# Substitutions in a minibinder against the flagellar protein FlgN

The binder covers a long, mostly helical surface of FlgN from Eubacteriales, where leucine and isoleucine side chains lie among charged and polar ones. The 80-residue minibinder meets this surface mainly through its second helix, with further contacts from its third. All structures and outcomes described here are computed predictions, and none is measured.

Target sequence: METLIDVLDNENTEYEKLIELSKEKTPVIVEGNIEKLQEIIDKEQPIIEVINNLEQKRKETVNDIAIVLNKDVESLNIKNVIQMLENQPSEQNKLAETHDKLSATLRTMAALNENNRMLLEHSLEMVGFEINLYHSMRKAPETANYGKDAYNKGDVLINTSGFDAKQ

Starting binder sequence: NFDELEKELEELLEAVEKFDSDSDEARLLIFIIKEVLIELKIFMLEPDLGVDDDDDDDNEEKLEKIFESVSKYFEEIKKQ

This is the structural model for those sequences.
């Protein structure tokens, strides 16, 4: 039990590091600072590797518990282990506190990452719009055209959807 | 299935990097793919806490939509 609590506490610490980096990402994405965004992503990779190693140790620890309890490891999650400790209230409380703390941390991390992902998607859409606008203006025929094929193609300005779309 | 989505995202990342890793558009696509890969790795590594969030299906769907959007935009860039 001490080993499982220690692993979960260590996972929580690493996820808290990711939360801080995700908070740093938000203004960087808004500013469009691609170089600084890459620096933050580079810092995340080693933290994720540590979490991967901790998760492997967590799985091993749960498997050892399943063997001792003569249970199928697939039926044994942290919540079930907490329930099995009802006769050891001090250890049960410690594991429950660690479990609840990690659960809250994971929810915070997921929300920050989702928000940052949405901001990145919006940034890509804006850049794509600007590129299409630039190419449309550069490729305009010798006469500007309004809309697509509206005036015998002589004087129709072709617009993109986010630029003043017609048609 | 997160494992298949991870492989598809890694293949897309490699394709974008080979096509043109120096343009602002390609670099931004690369960053979005890398961010989605980090989020996916976090979902795959989450310990089984026994809390039924049911968000796994919803999260997979969200990430698949992003994959499809990035793929579509990459095809548009290739046409330029």
């Amino acid at each position: 039990m001490e080993t499982l609590i220690d692993v979960l506490d260590n996972e929580n610490t690493e996820y808290e590091k990711l939360i801080e980096l995700s908070k740093e990402k938000t203004p960087v994405i808004v500013e469009g600072n691609i170089e600084k965004l890459q620096e933050i992503i580079d810092k995340e990779q080693p933290i994720i590797e540590v979490i991967n190693n901790l998760e492997q140790k967590r799985k091993e620890t749960v498997n050892d518990i399943a063997i001792v309890l003569n249970k199928d490891v697939e039926s044994l999650n942290i919540k079930n282990v907490i329930q099995m400790l009802e006769n050891q209230p001090s250890e049960q409380n410690k594991l429950a506190e660690t479990h609840d703390k990690l659960s809250a941390t994971l929810r915070t991390m997921a929300a920050l990452n989702e928000n940052n992902r949405m901001l990145l998607e919006h940034s890509l859409e804006m850049v794509g719009f600007e590129i299409n606008l630039y190419h449309s203006m550069r490729k305009a025929p010798e006469t500007a055209n309004y809309g697509k094929d509206a005036y015998n193609k002589g004087d129709v300005l072709i617009n993109t959807s986010g630029f003043d779309a017609k048609q | 299935n997160f494992d298949e989505l991870e492989k598809e995202l890694e293949e897309l990342l490699e394709a974008v990097e080979k096509f043109d890793s120096d343009s602002d558009e390609a670099r931004l696509l690369i960053f979005i793919i890398k961010e989605v890969l980090i989020e996916l790795k976090i979902f795959m590594l989450e310990p089984d806490l026994g809390v039924d969030d049911d968000d796994d299906d919803d999260n997979e769907e969200k990430l698949e939509k992003i994959f499809e959007s990035v793929s579509k935009y990459f095809e548009e860039i290739k046409k330029q």

Each trial modifies the template, meaning the best design so far, and is compared with it. Substitutions always refer to the binder.

## Trial 1: R27K

Binder R27, in helix 2, rests against target I34 and forms a salt bridge with target E35. Here R27K keeps predicted binding steady. Lysine retains the packing but loses the salt bridge, which suggests that this charge pair adds little. The starting design remains the template.

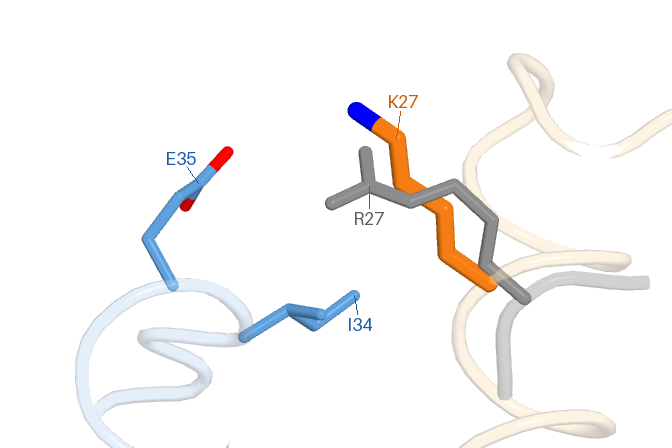
R27K beside target I34 and E35, with the old side chain in gray, the new one in orange and target residues in blue. These views use one predicted model apiece and draw its polar contacts as dashes; only those that persist from model to model count as bonds in the text.

## Trial 2: Q80N

The binder's terminal loop residue, Q80, only grazes target N132. Q80N renders the binder neither more nor less potent in predicted binding. The shorter amide brushes target I131 and H135, probably too lightly to matter.

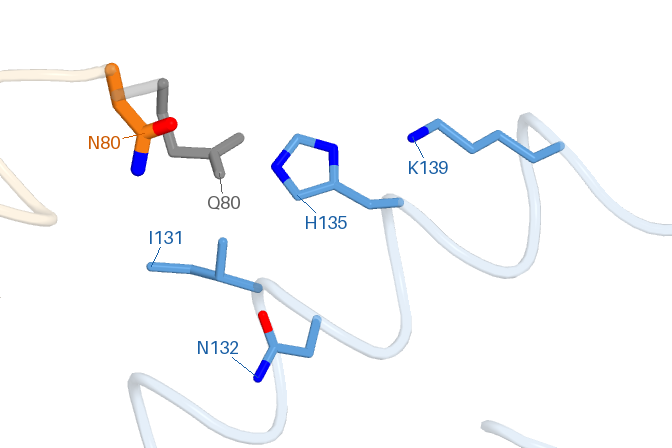
Q80N with target I131, N132, H135 and K139.

## Trial 3: V36Q, I38M and I66W

In binder helix 2, V36 touches target R117, and I38 touches target I41, E44 and I48. In helix 3, I66 meets target R117 and E121. Relative to the template, the three substitutions make the modelled interaction neither stronger nor weaker. Q36 has no stable partner, M38 loses target I41, and W66 additionally reaches target L120. Gains and losses may offset each other.

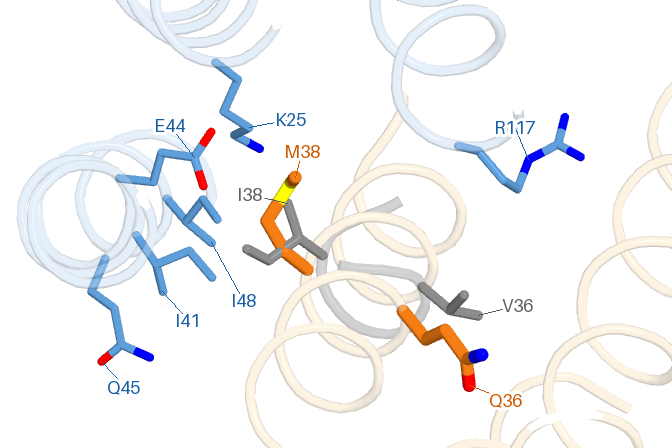
I38M and V36Q with target I41, E44, I48 and R117.

## Trial 4: L28F, I38T and I66L

Binder L28, in helix 2, lies against target S123 and L124, while I38 and I66 have the contacts just described. The combination appears inconsequential for predicted binding. F28 and L66 keep their predecessors' partners. T38 gives up target I41 and I48 but hydrogen-bonds to target Q45, which may compensate.

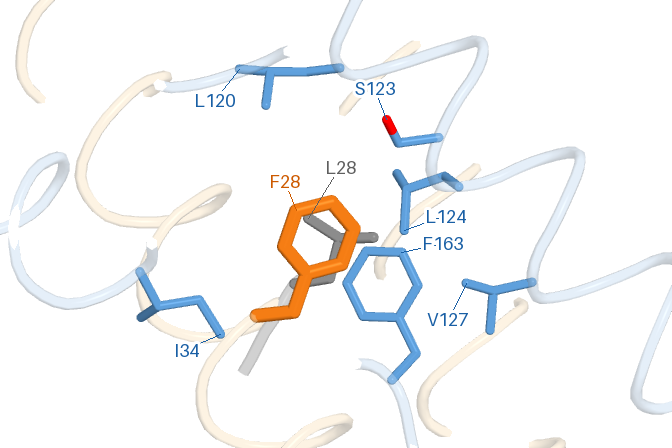
L28F with target I34, L120, S123, L124 and V127.

## Trial 5: L45A

Binder L45, late in helix 2, contacts target I51 and N52. L45A leaves computed binding unchanged. Alanine only skims this patch, so a large side chain seems dispensable here in this template.

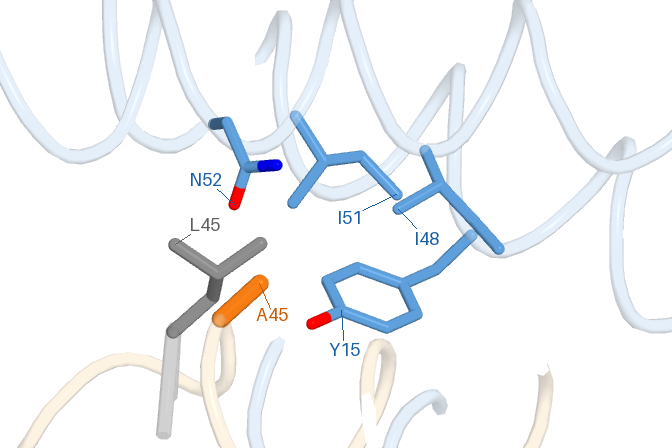
L45A with target Y15, I48, I51 and N52.

## Trial 6: R27K, F31P and E35T

Along binder helix 2, R27 pairs with target E35, and F31 covers target I34, L37 and Q38. The binder's own E35 forms a salt bridge with target K25, touches target L120 and sits near the like-charged target E44. Here the substitutions together keep predicted binding steady. Both salt bridges disappear, while P31 retains target I34 and L37, and T35 retains target L120. Proline usually strains a helix, but relief of charge repulsion may offset some of the cost.

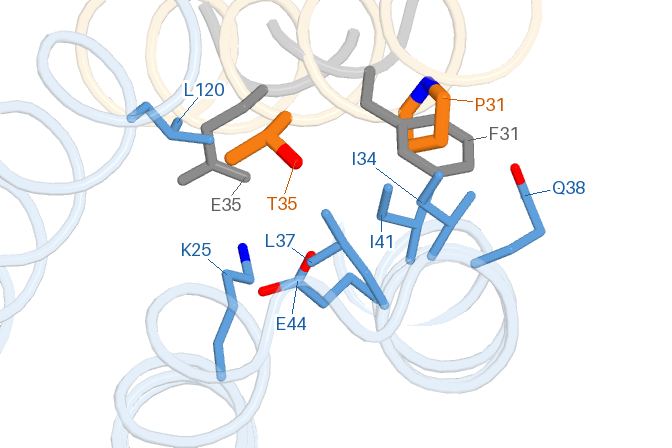
F31P and E35T with target K25, I34, L37, Q38, E44 and L120.

## Trial 7: Y73R

Binder Y73, in helix 3, leans on target L124. Y73R is predicted to render the binder no more and no less potent. Arginine keeps this contact, perhaps because its aliphatic stem can stand in for the ring.

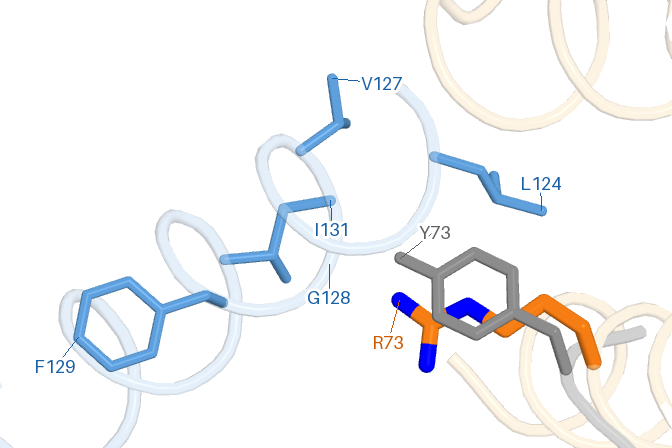
Y73R with target L124, V127, G128 and I131.

## Trial 8: Q80L

Binder Q80 makes only glancing contact with target N132. Relative to the template, still the starting design, Q80L makes the computed interaction neither stronger nor weaker. Leucine settles against target Y134, but a contact from a presumably mobile chain end may be worth little.

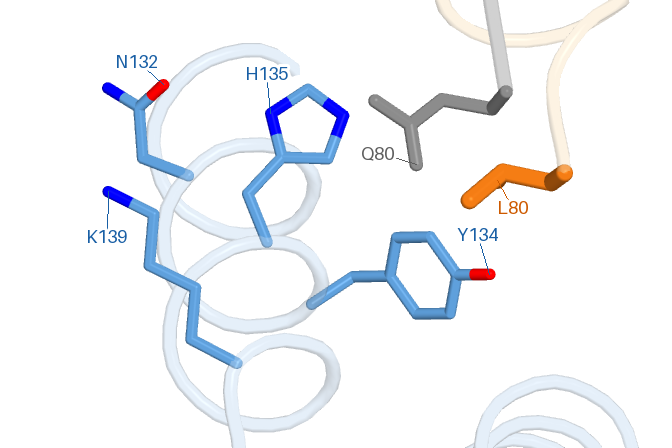
Q80L with target N132, Y134, H135 and K139.

## Trial 9: I32G

Binder I32, in helix 2, sits against target L120, E121 and L124. I32G appears detrimental to predicted binding and is not kept. Glycine scarcely reaches target L120. Removing the side chain entirely probably leaves a gap and makes the helix more flexible.

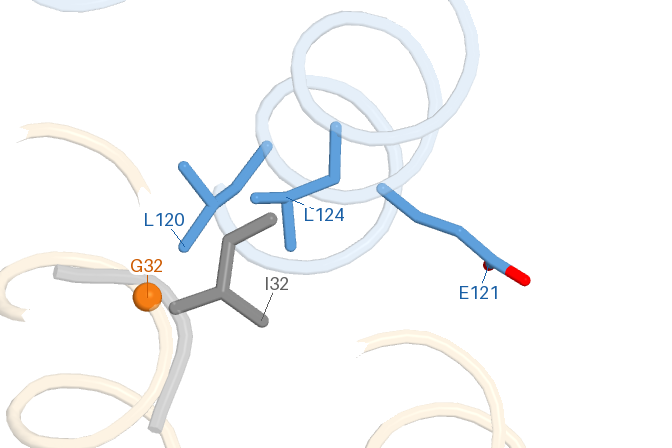
I32G with target L120, E121 and L124.

## Trial 10: L49H

Binder L49, at the end of helix 2, contacts target I78, H99, L102 and S103, with backbone hydrogen bonds to target K79 and H99. L49H greatly strengthens predicted binding, and this design becomes the template.

Histidine keeps the packing with target H99 and L102 and the hydrogen bond to H99, but loses the other partners. The binder also shifts its pose: its D24 reaches target I34, its I38 touches target N113, and its E35 gains a backbone hydrogen bond to N113. The gain may come from this repositioning, since the local contacts do not explain it.

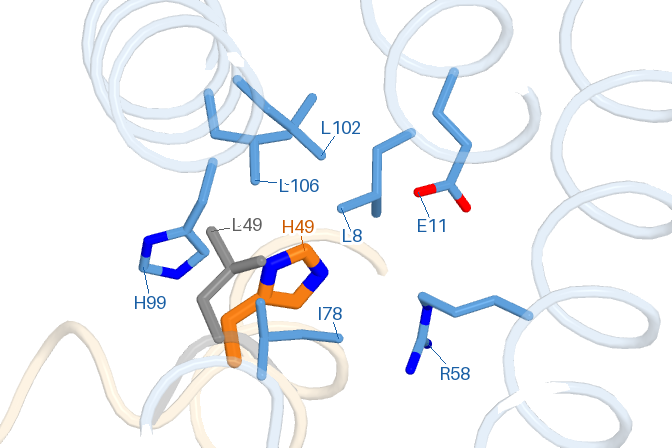
L49H with target I78, H99, L102 and L106.

## Trial 11: E25A, R27K and I32T

In helix 2 of the new template, E25 touches target L124 and V127, R27 engages target I34 and E35, and I32 meets target L120, E121 and L124. Here the three substitutions keep modelled binding steady and are not carried forward. A25 and T32 only graze the former partners, and K27 loses the salt bridge. Close packing at binder position 32 thus seems unnecessary, and threonine may supply enough bulk or backbone restraint where glycine does not.

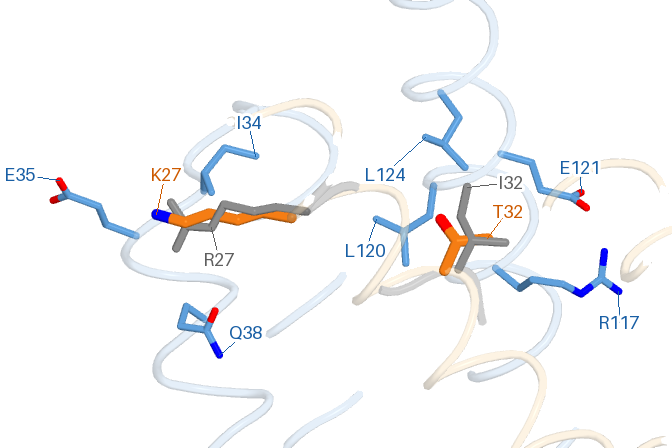
I32T and R27K with target I34, E35, L120, E121 and L124.

## Trial 12: E25Q, L29V and E39D

In binder helix 2, E25 contacts target L124 and V127, and L29 contacts target L124. Binder E39 forms a salt bridge with target R117, close to the like-charged target E114. The combination renders the binder less potent in predicted binding and is discarded. Q25 keeps only target V127, V29 still meets target L124, and D39 keeps the salt bridge while adding a hydrogen bond to target N113. The shorter side chains at 29 and 39 may fit less well, but no single substitution can be blamed.

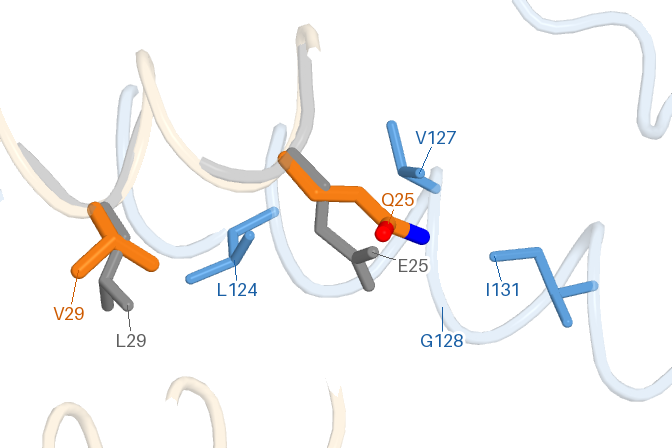
E25Q and L29V with target L124, V127, G128 and I131.

## Trial 13: I38H

Binder I38 now lies against target I48 and N113. Relative to the template, I38H makes the predicted interaction weaker, and it is not kept. Histidine retains only target I48, and binder E35 loses its backbone hydrogen bond to target N113. Methionine and threonine are tolerated in earlier combinations, so the rigid ring may be the difficulty, more than polarity itself.

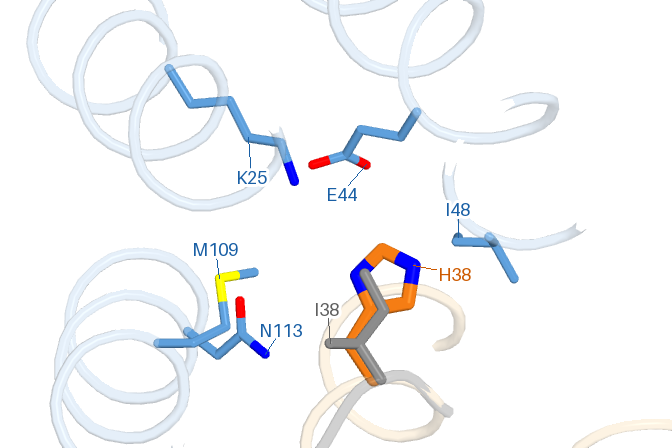
I38H with target E44, I48, M109 and N113.

## Trial 14: I32T, H49L and Y73K

Binder I32 contacts target L120, E121 and L124, H49 contacts target H99 and L102, and Y73 contacts target L124. The combination appears beneficial to predicted binding, and all three substitutions enter the template. T32 makes only faint contact, the restored L49 regains target I78, and K73 stays on target L124.

No variant isolates the source of the gain. Because histidine is reverted, it is evidently not required for the improvement over the start, and the preference at position 49 may depend on the rest of the binder.

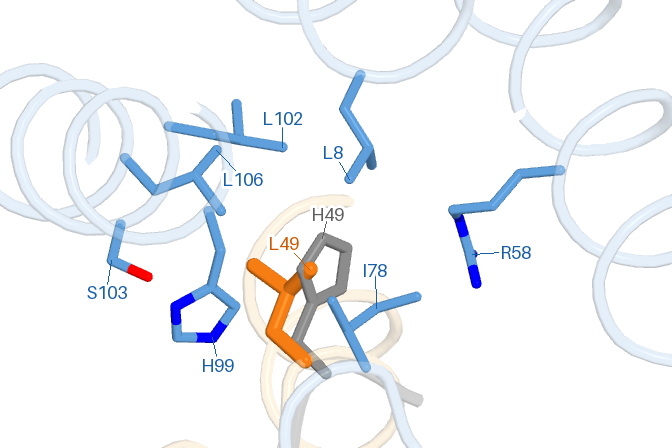
H49L with target I78, H99, L102, S103 and L106.

## Trial 15: V36A

Binder V36 rests against target R117. V36A greatly weakens predicted binding, so valine stays. Alanine has no lasting target contact, binder R27 loses a hydrogen bond to target Q38, and binder L28 loses target I34 and V127. The missing R117 contact is not a sufficient explanation, since the combination containing V36Q loses it without penalty. This template may need more bulk here than alanine offers to seat the helix.

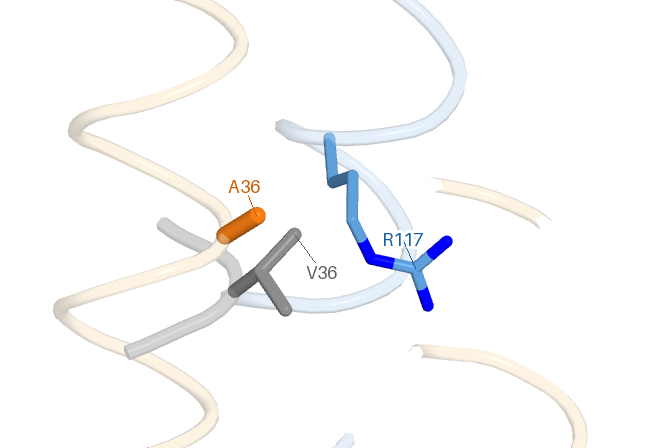
V36A with target R117.

## The final design: I32T and Y73K

The best design is that of trial 14. It differs from the start only by I32T and Y73K, yet is predicted to bind far better, with a confidently modelled interface.

Final binder sequence: NFDELEKELEELLEAVEKFDSDSDEARLLIFTIKEVLIELKIFMLEPDLGVDDDDDDDNEEKLEKIFESVSKKFEEIKKQ

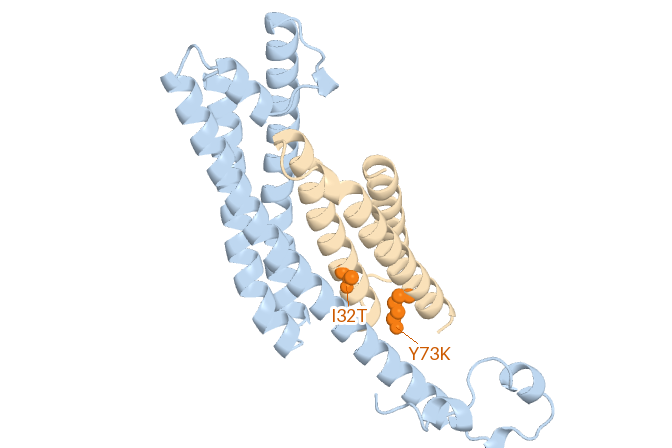
The final complex, with the target in pale blue, the binder in pale orange and the side chains changed by I32T and Y73K as orange spheres.

## What the predictions favor against FlgN

The predictions favor a long binder helix that lays hydrophobic side chains along the target. At one end, binder L28, L29 and F31 cover the region of target I34, L120 and L124. In the middle, binder I38 meets target I48 and N113, and binder I42 meets target L106, M109 and A110. At the far end, leucine or histidine at binder position 49, depending on context, sits against target H99 and L102.

Acidic binder residues E35, E39 and D48 pair with target K25, R117 and R58, respectively, and binder K62 pairs with target E114, although none of these pairs is tested alone. Threonine at 32 and lysine at 73 are favored together, alongside leucine at 49. Binder positions 27, 45 and 80 tolerate the substitutions tried.

The predictions disfavor glycine at 32, histidine at 38, the combination of E25Q, L29V and E39D, and especially alanine in place of valine at 36.